Shaping a nanobody against ribosomal protein uL23

An arginine on a strand of the target stood out at this site, a long, charged side chain among largely hydrophobic neighbours. The target was uL23, a protein of the large ribosomal subunit of Lacticaseibacillus casei, and the binder was a nanobody. All structures and outcomes described here were computed, and none was measured in an experiment.

Target sequence: MEARDIILRPIVTEQSMAEMDNRKYTFEVALHATKPQVRKAVEEIFGVKVVNVNIANVRGKKKRQGRYEGMTRRRRKALIALSADSKEIKIFADEDNDKK

Starting nanobody: QVQLQESGGGLVQPGSSLRLSCAASGFTDDDNYMHWVRQAPGKGPEWVSIIYWDEGDENYATSVKGRFSISRDNPSKTLYLQMNSLRPEDSAVYYCAREHKDPTEKPRGGFGFYRGQGTQVTVSS

Co-folded model of the target and the binder:
């Protein structure tokens, strides 16, 4: 299982951007991902030190859209806390942070 | 070649309105999220608004809610931000942002968004 198959995309909201100042980051993760898989994937992708992973499942909700007239897609979110001595994760970099 | 280009900024008086545009090129018209983010001098970026492609779901930062409105036009691949009742604290460079979709883009540790060079909005009497 590749790390990119576990971590799907960053979740960017007003709350999640505010939490980045506290070294906390939110990602959408694979529906089958476990906390150890998420921790390993984040550390591998970003080269950071993870001290905690909290996972939440987001239920579908009613919505009008072509193929999803009844329900939005289920999603799995992970809130990642980094250690105090870890480097940060940059989500809105406008330059190539090589390795990045 | 992927590009985003913001326009519509300017110098205006408090209480004025502006409409910002973001023209996308080099992208396929896939299901995605788009955002407006702004950055004032000497400050970090501030999230302003999000809109889902084809889902019609929109949200706003508390500081702009009720004054700003996000929209998009899928055929022209253009994102808009209508800004009403502008205040001096809204002065910033405004960027649109779109999630990376091309797997050949940037190293994996470069999770992030495409964004343009921004458009300057200055609200001053």
């Amino acid at each position: 299982m590749e790390a990119r198959d576990i971590i799907l995309r960053p979740i960017v909201t007003e709350q999640s951007m505010a939490e980045m100042d506290n070294r906390k980051y939110t990602f959408e993760v694979a529906l089958h991902a476990t906390k150890p898989q998420v921790r390993k994937a984040v550390e591998e992708i970003f080269g950071v030190k993870v001290v905690n992973v909290n996972i939440a499942n987001v239920r579908g909700k009613k919505k009008r859209q072509g193929r999803y007239e009844g329900m939005t897609r289920r999603r799995r979110k992970a809130l990642i806390a980094l250690s105090a001595d870890s480097k940060e994760i940059k989500i809105f970099a406008d330059e190539d942070n090589d390795k990045k | 070649q992927v590009q985003l280009q913001e326009s519509g900024g300017g110098l205006v008086q408090p209480g004025s309105s502006l409409r910002l545009s973001c023209a996308a090129s080099g992208f396929t018209d896939d299901d995605n999220y788009m955002h407006w983010v702004r950055q004032a001098p000497g400050k970090g970026p501030e999230w302003v608004s999000i809109i889902y492609w084809d889902e019609g779901d929109e949200n706003y930062a508390t500081s702009v809610k009720g004054r700003f409105s996000i929209s998009r036009d899928n055929p022209s691949k253009t994102l808009y931000l209508q800004m009403n009742s502008l205040r001096p604290e809204d002065s910033a460079v405004y960027y649109c942002a779109r999630e990376h979709k091309d797997p050949t883009e940037k190293p994996r540790g470069g999770f992030g968004f495409y964004r343009g060079q921004g458009t300057q909005v200055t609200v001053s009497s």

Residues were numbered sequentially along each chain, without an antibody numbering scheme. The arginine, Arg9, initially met the binder's Tyr33 in CDR1 and Glu99 and Phe111 in CDR3, while framework Trp47 lay against target Thr13, Glu14 and Met17. Each step made replacements in the parent sequence, meaning the best design up to that point.

The first step combined Pro107Gly and Gly109Tyr in CDR3, where neither original residue had a stable contact with the target. The pair was predicted to be harmless but brought no gain, so the parent sequence stayed. The variant could not be placed reliably enough to interpret its contacts.

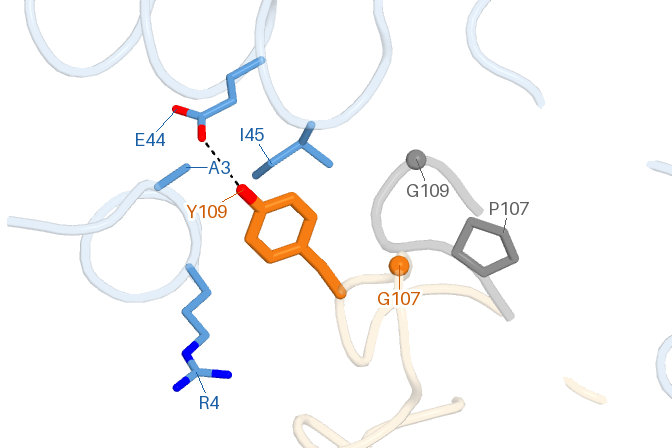
Pro107Gly and Gly109Tyr near target Ala3, Arg4, Glu44 and Ile45, with old side chains gray, new ones orange and target residues blue. Only one of the repeated predictions is pictured each time, with dashes for its possible hydrogen bonds; the text follows the consensus of the predictions, so the two can differ.

The second step made Tyr33Trp and Lys106Arg. Tyr33 had rested on target Arg9, and Lys106 had only grazed target Asp96. This variant underperformed in silico and was dropped. No dependable pose emerged to explain the loss.

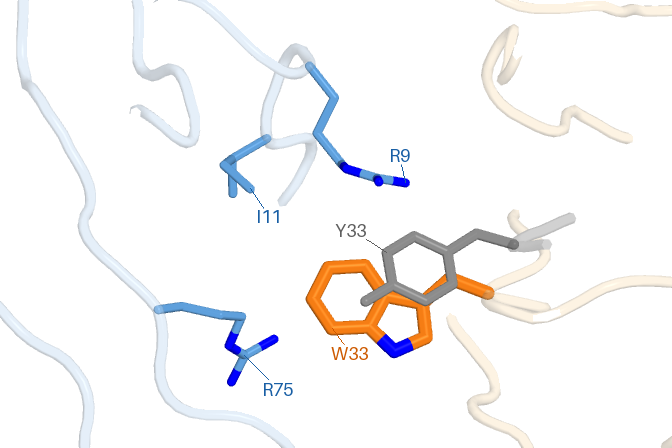
Tyr33Trp with target Arg9, Ile11 and Arg75.

Next came Asp54Tyr in CDR2 and Arg108Asp in CDR3, where the old residues had brushed target Gln65 and Ile45, respectively. The computed result was about the same, leaving the parent sequence in place. The pose was uncertain, but the tie suggested that neither original charge was essential.

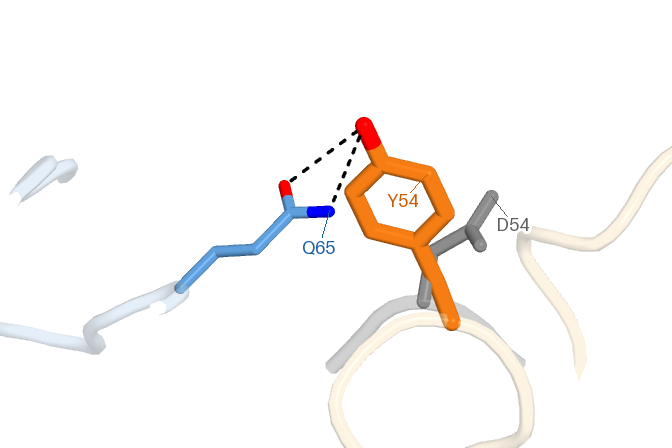
Asp54Tyr with target Gln65.

The fourth step paired Tyr33Trp with Gly109Asn, changing the tyrosine on target Arg9 and a glycine with no steady partner. The combination was predicted to be harmful and was discarded, again without a trustworthy pose. Both losses so far shared the tryptophan, so its larger ring may have fitted poorly near Arg9, although it was never tested alone.

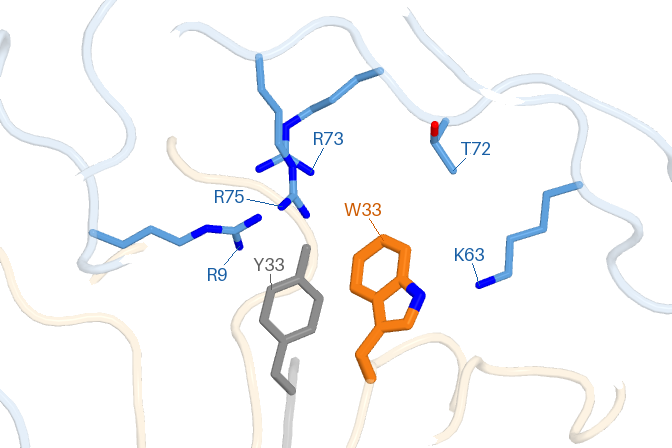
Tyr33Trp with target Arg9, Lys63, Arg73 and Arg75.

In the fifth step, Thr104Lys replaced a residue with no lasting contact, and Arg108Lys one that skimmed target Ile45. The design ran level with the parent sequence in silico and was not adopted. In a shifted pose, Lys104 formed a salt bridge with target Asp5, while Lys108 sat against the like charge of target Lys100. Attraction and repulsion may have cancelled.

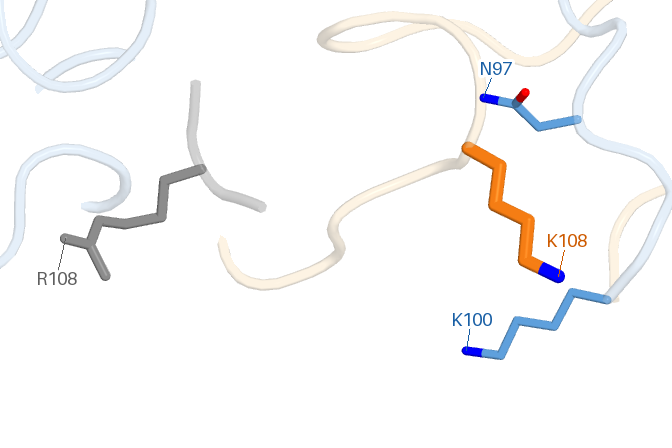
Arg108Lys with target Asn97 and Lys100.

The sixth step introduced Gly112Leu and Phe113Leu in CDR3. Gly112 had scarcely reached target Ile91, whereas Phe113 had lain against target Val12, Ile91 and Phe92. The variant outperformed the parent sequence by a large margin in silico and took its place. Leu112 now nestled among target Pro10, Met20, Phe27, Phe46, Ile89 and Ile91, and its backbone hydrogen-bonded to those of target Lys90 and Ile91. Leu113 kept the phenylalanine's partners and added a backbone hydrogen bond to Ile91.

The gain probably came from filling a hydrophobic pocket, which glycine cannot do, while pairing main chains with the target's loop, though neither replacement was isolated. The pose also moved, taking binder Phe111 away from target Ile7, Ile45 and Phe46 and onto Phe92 and Ala93.

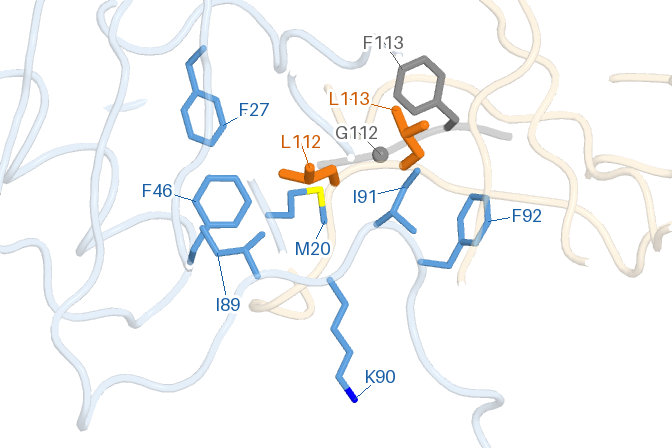
Gly112Leu and Phe113Leu with target Met20, Phe27, Phe46 and Ile89 through Phe92.

The seventh step made Leu113Val and Tyr114Trp. Leu113 had touched target Val12, Ile91 and Phe92, and Tyr114 had lacked a regular partner. The pair was predicted to be very harmful and was rejected. Val113 met only target Glu95, Trp114 lay along target Phe92 to Asp94, and binder Leu112 lost target Pro10. CDR3 seemed to have slipped along the target's loop, which either the shorter valine or the bulkier tryptophan could have caused.

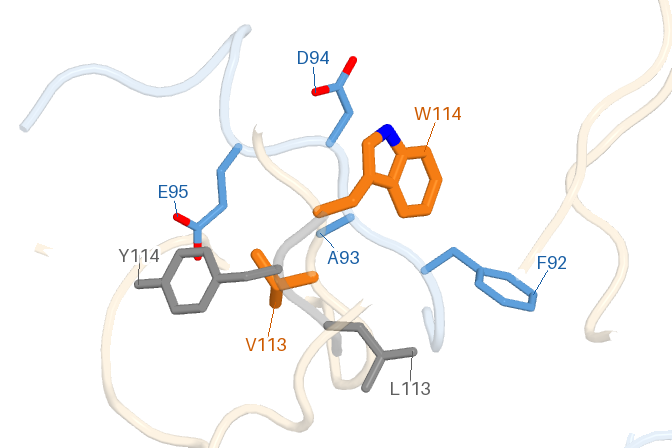
Leu113Val and Tyr114Trp with target Phe92, Ala93, Asp94 and Glu95.

Gly110Tyr and Leu112Tyr followed. Gly110 had shared a backbone hydrogen bond with target Lys90, and Leu112 had occupied the hydrophobic pocket. The design underperformed in silico, so the parent sequence stood. Both positions lost their backbone bonds. Tyr110 only grazed target Leu8 to Pro10, and Tyr112 failed to reach target Pro10, Met20, Phe27 or Ile89. A large ring with a polar tip may have suited the pocket poorly, and losing the flexible glycine may have disturbed the pairing.

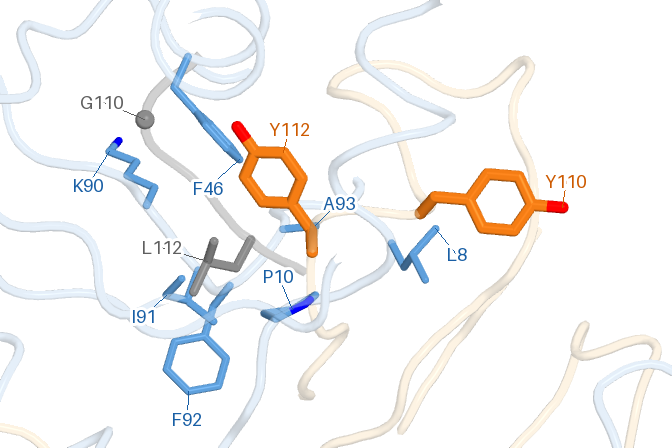
Gly110Tyr and Leu112Tyr with target Leu8, Pro10, Phe46, Lys90 and Ile91.

The ninth step brought Asp102Tyr and Phe111Gly. Asp102 had made no consistent contact, while Phe111 had leaned on target Phe92 and Ala93. Predicted to be slightly helpful, both replacements entered the parent sequence. Tyr102 covered target Ile7, Arg9, Pro10, Phe27, Ile45 and Phe46, much the same patch that Phe111 had held at the start, and paired its backbone with target Leu8. Gly111 touched the target only lightly. Covering this patch again plausibly helped, with the lost phenylalanine contacts perhaps offsetting part of the benefit.

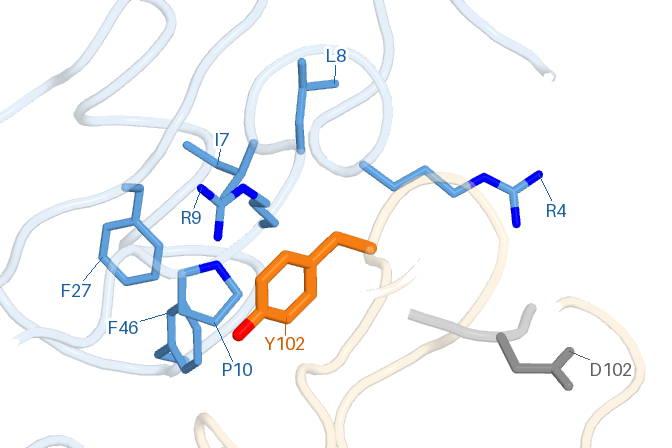
Asp102Tyr with target Ile7 through Pro10, Phe27 and Phe46.

In the tenth step, Trp53Asp changed a CDR2 residue with no steady partner, and Leu113Ile changed the leucine that touched target Val12, Ile91 and Phe92 and shared backbone bonds with Ile91 and Ala93. The variant underperformed badly in silico and was set aside. Ile113 kept similar packing but lost the bond to Ala93, and in the shifted pose binder Val37, Pro45 and Thr62 lost interactions with target Phe92, Ile91 and Glu14, respectively. Isoleucine, like valine, branches next to the backbone, so that shape may have been unsuitable here, although each had arrived with a second replacement.

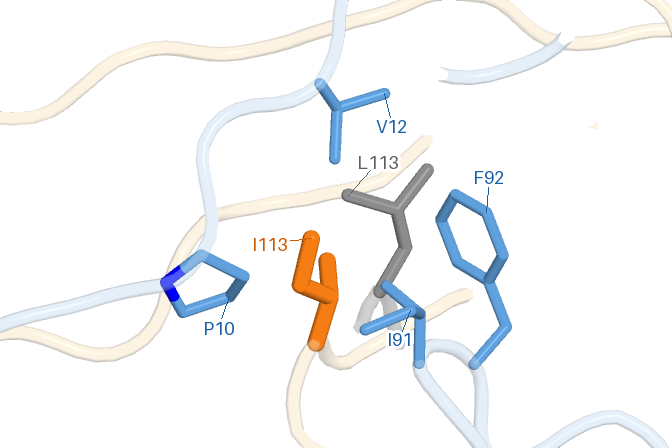
Leu113Ile with target Pro10, Val12, Ile91 and Phe92.

The eleventh step tried Trp53Pro and Lys101Asp. Trp53 had no stable contact, and Lys101 had just reached target Leu8. The pair was predicted to be harmless, with no advantage to carry forward. The new residues stayed equally peripheral, which probably explained the tolerance, and polar contacts gained elsewhere made no evident difference.

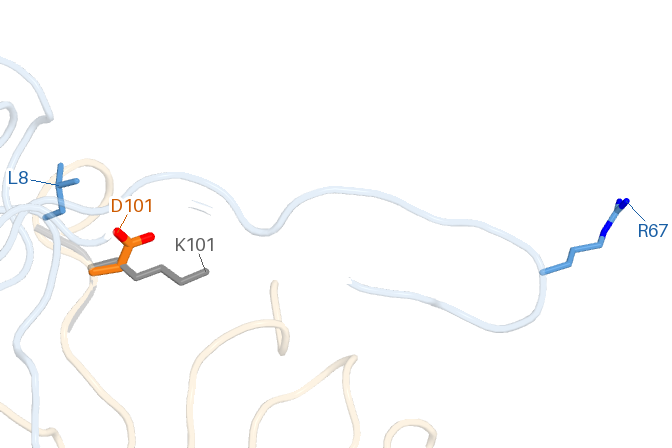
Lys101Asp with target Leu8 and Arg67.

The twelfth step made His100Val and Glu105Asp in CDR3. His100 had lightly touched target Leu8, Arg9, Pro10 and Ala93, and Glu105 had held no steady contact. This design outperformed the parent sequence in silico and replaced it. Val100 kept the same faint contacts, while Asp105 gained a hydrogen bond, involving backbone, to target Arg4. Binder Pro107 left target Ile45 and, along with Tyr114, settled on target Ala93. The loop may have been better seated, but these small changes did not clearly explain the gain.

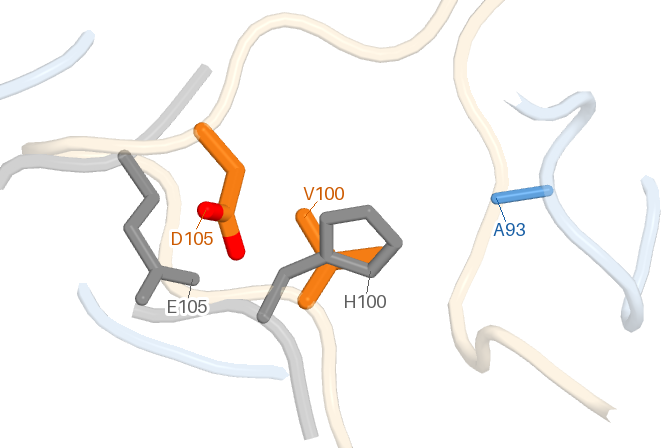
His100Val and Glu105Asp with target Ala93.

Lys101Leu and Lys106Tyr came next, replacing a lysine that brushed target Leu8 and another that rested on target Arg4. The change was predicted to be harmful and was not kept. Leu101 remained marginal, Tyr106 moved to target Ile45, and binder Tyr102 lost target Ile7, Arg9 and its backbone bond to Leu8. The new hydrophobic residues may have rearranged the loop at the expense of an established contact.

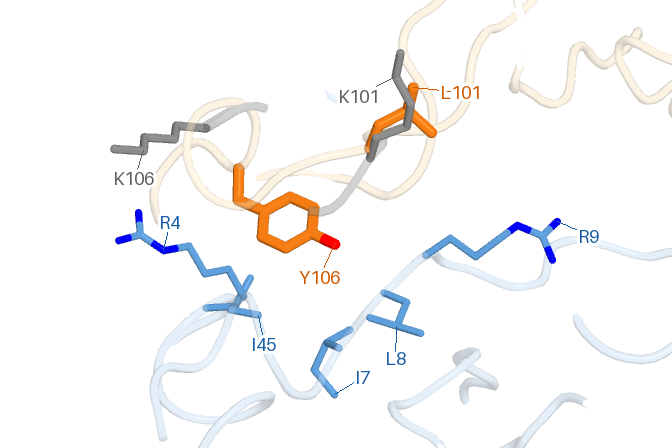
Lys101Leu and Lys106Tyr with target Arg4, Ile7, Leu8, Arg9 and Ile45.

The fourteenth step combined Tyr33Asp and Glu55Trp. Tyr33 had lain on target Arg9, and Glu55 had formed a salt bridge with target Lys63. In silico the variant roughly matched the parent sequence, which was retained. Asp33 made a salt bridge with Arg9, and Trp55 spread over target Lys63, Gln65 and Gly70. One position traded packing for a charge pair and the other did the reverse, perhaps an even exchange.

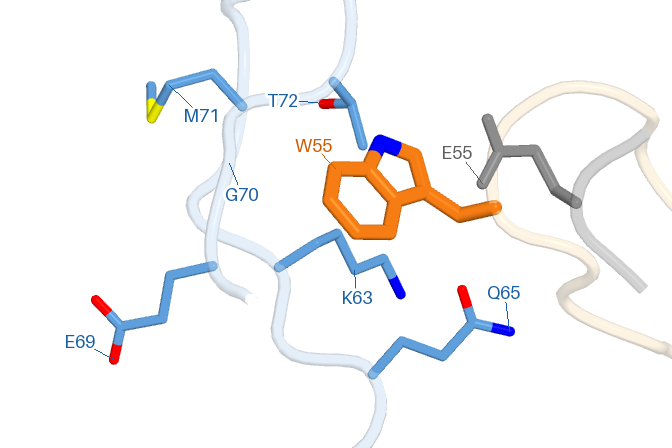
Glu55Trp with target Lys63, Gln65 and Gly70.

The fifteenth step made Tyr102Phe and Arg108Lys. Tyr102 had covered the patch around target Arg9, and Arg108 had touched target Asn97. The replacements were predicted to be harmless but no better, and were left out. Phe102 kept the patch and the backbone bond to target Leu8, suggesting that the ring mattered more than the hydroxyl. Lys108 still met Asn97, and binder Asp105 lost its bond to target Arg4 at no apparent cost.

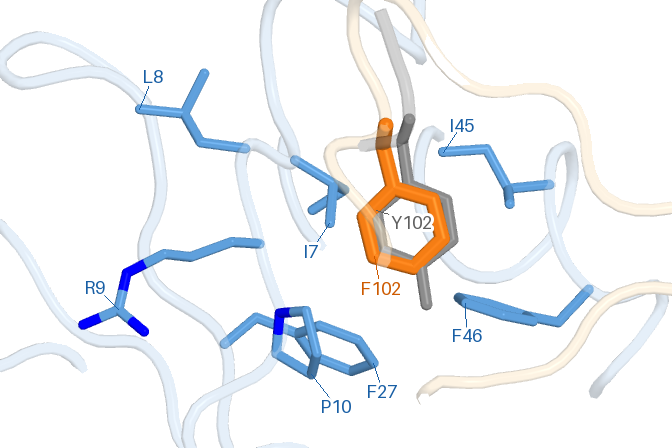
Tyr102Phe with target Ile7 through Pro10, Phe27, Ile45 and Phe46.

The best design was therefore the one from the twelfth step, carrying His100Val, Asp102Tyr, Glu105Asp, Phe111Gly, Gly112Leu and Phe113Leu. It far outperformed the starting nanobody in silico, and its interface was predicted with confidence.

Final sequence: QVQLQESGGGLVQPGSSLRLSCAASGFTDDDNYMHWVRQAPGKGPEWVSIIYWDEGDENYATSVKGRFSISRDNPSKTLYLQMNSLRPEDSAVYYCAREVKYPTDKPRGGGLLYRGQGTQVTVSS

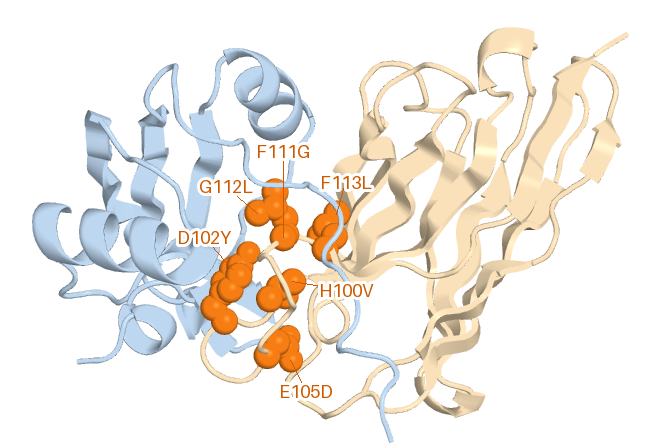
The whole final complex, with the target pale blue, the binder pale orange and side chains that differ from the start as orange spheres.

Overall, the predictions favored a CDR3 that covered hydrophobic surface while pairing its backbone with the target's. They favored leucine at binder position 112, in the pocket lined by target Pro10, Met20, Phe27, Ile89 and Ile91, and leucine at 113, against target Val12 and hydrogen-bonded to Ile91 and Ala93. At binder position 102, either tyrosine or phenylalanine suited the patch around target Ile7, Arg9 and Phe46, and Val100 with Asp105 was favored as a pair. Around this core, binder Glu99 formed a salt bridge with target Arg9, framework Val37, Pro45 and Tyr95 gathered around target Phe92, and framework Trp47 and Thr62 met target Glu14.

The predictions disfavored designs with tryptophan at 33, valine or isoleucine at 113, tyrosines at 110 and 112, or leucine at 101 with tyrosine at 106, although each warning rested on paired replacements. New salt bridges at the edges brought no net predicted gain, and designs that gave up core packing or backbone pairing for contacts elsewhere fared worse.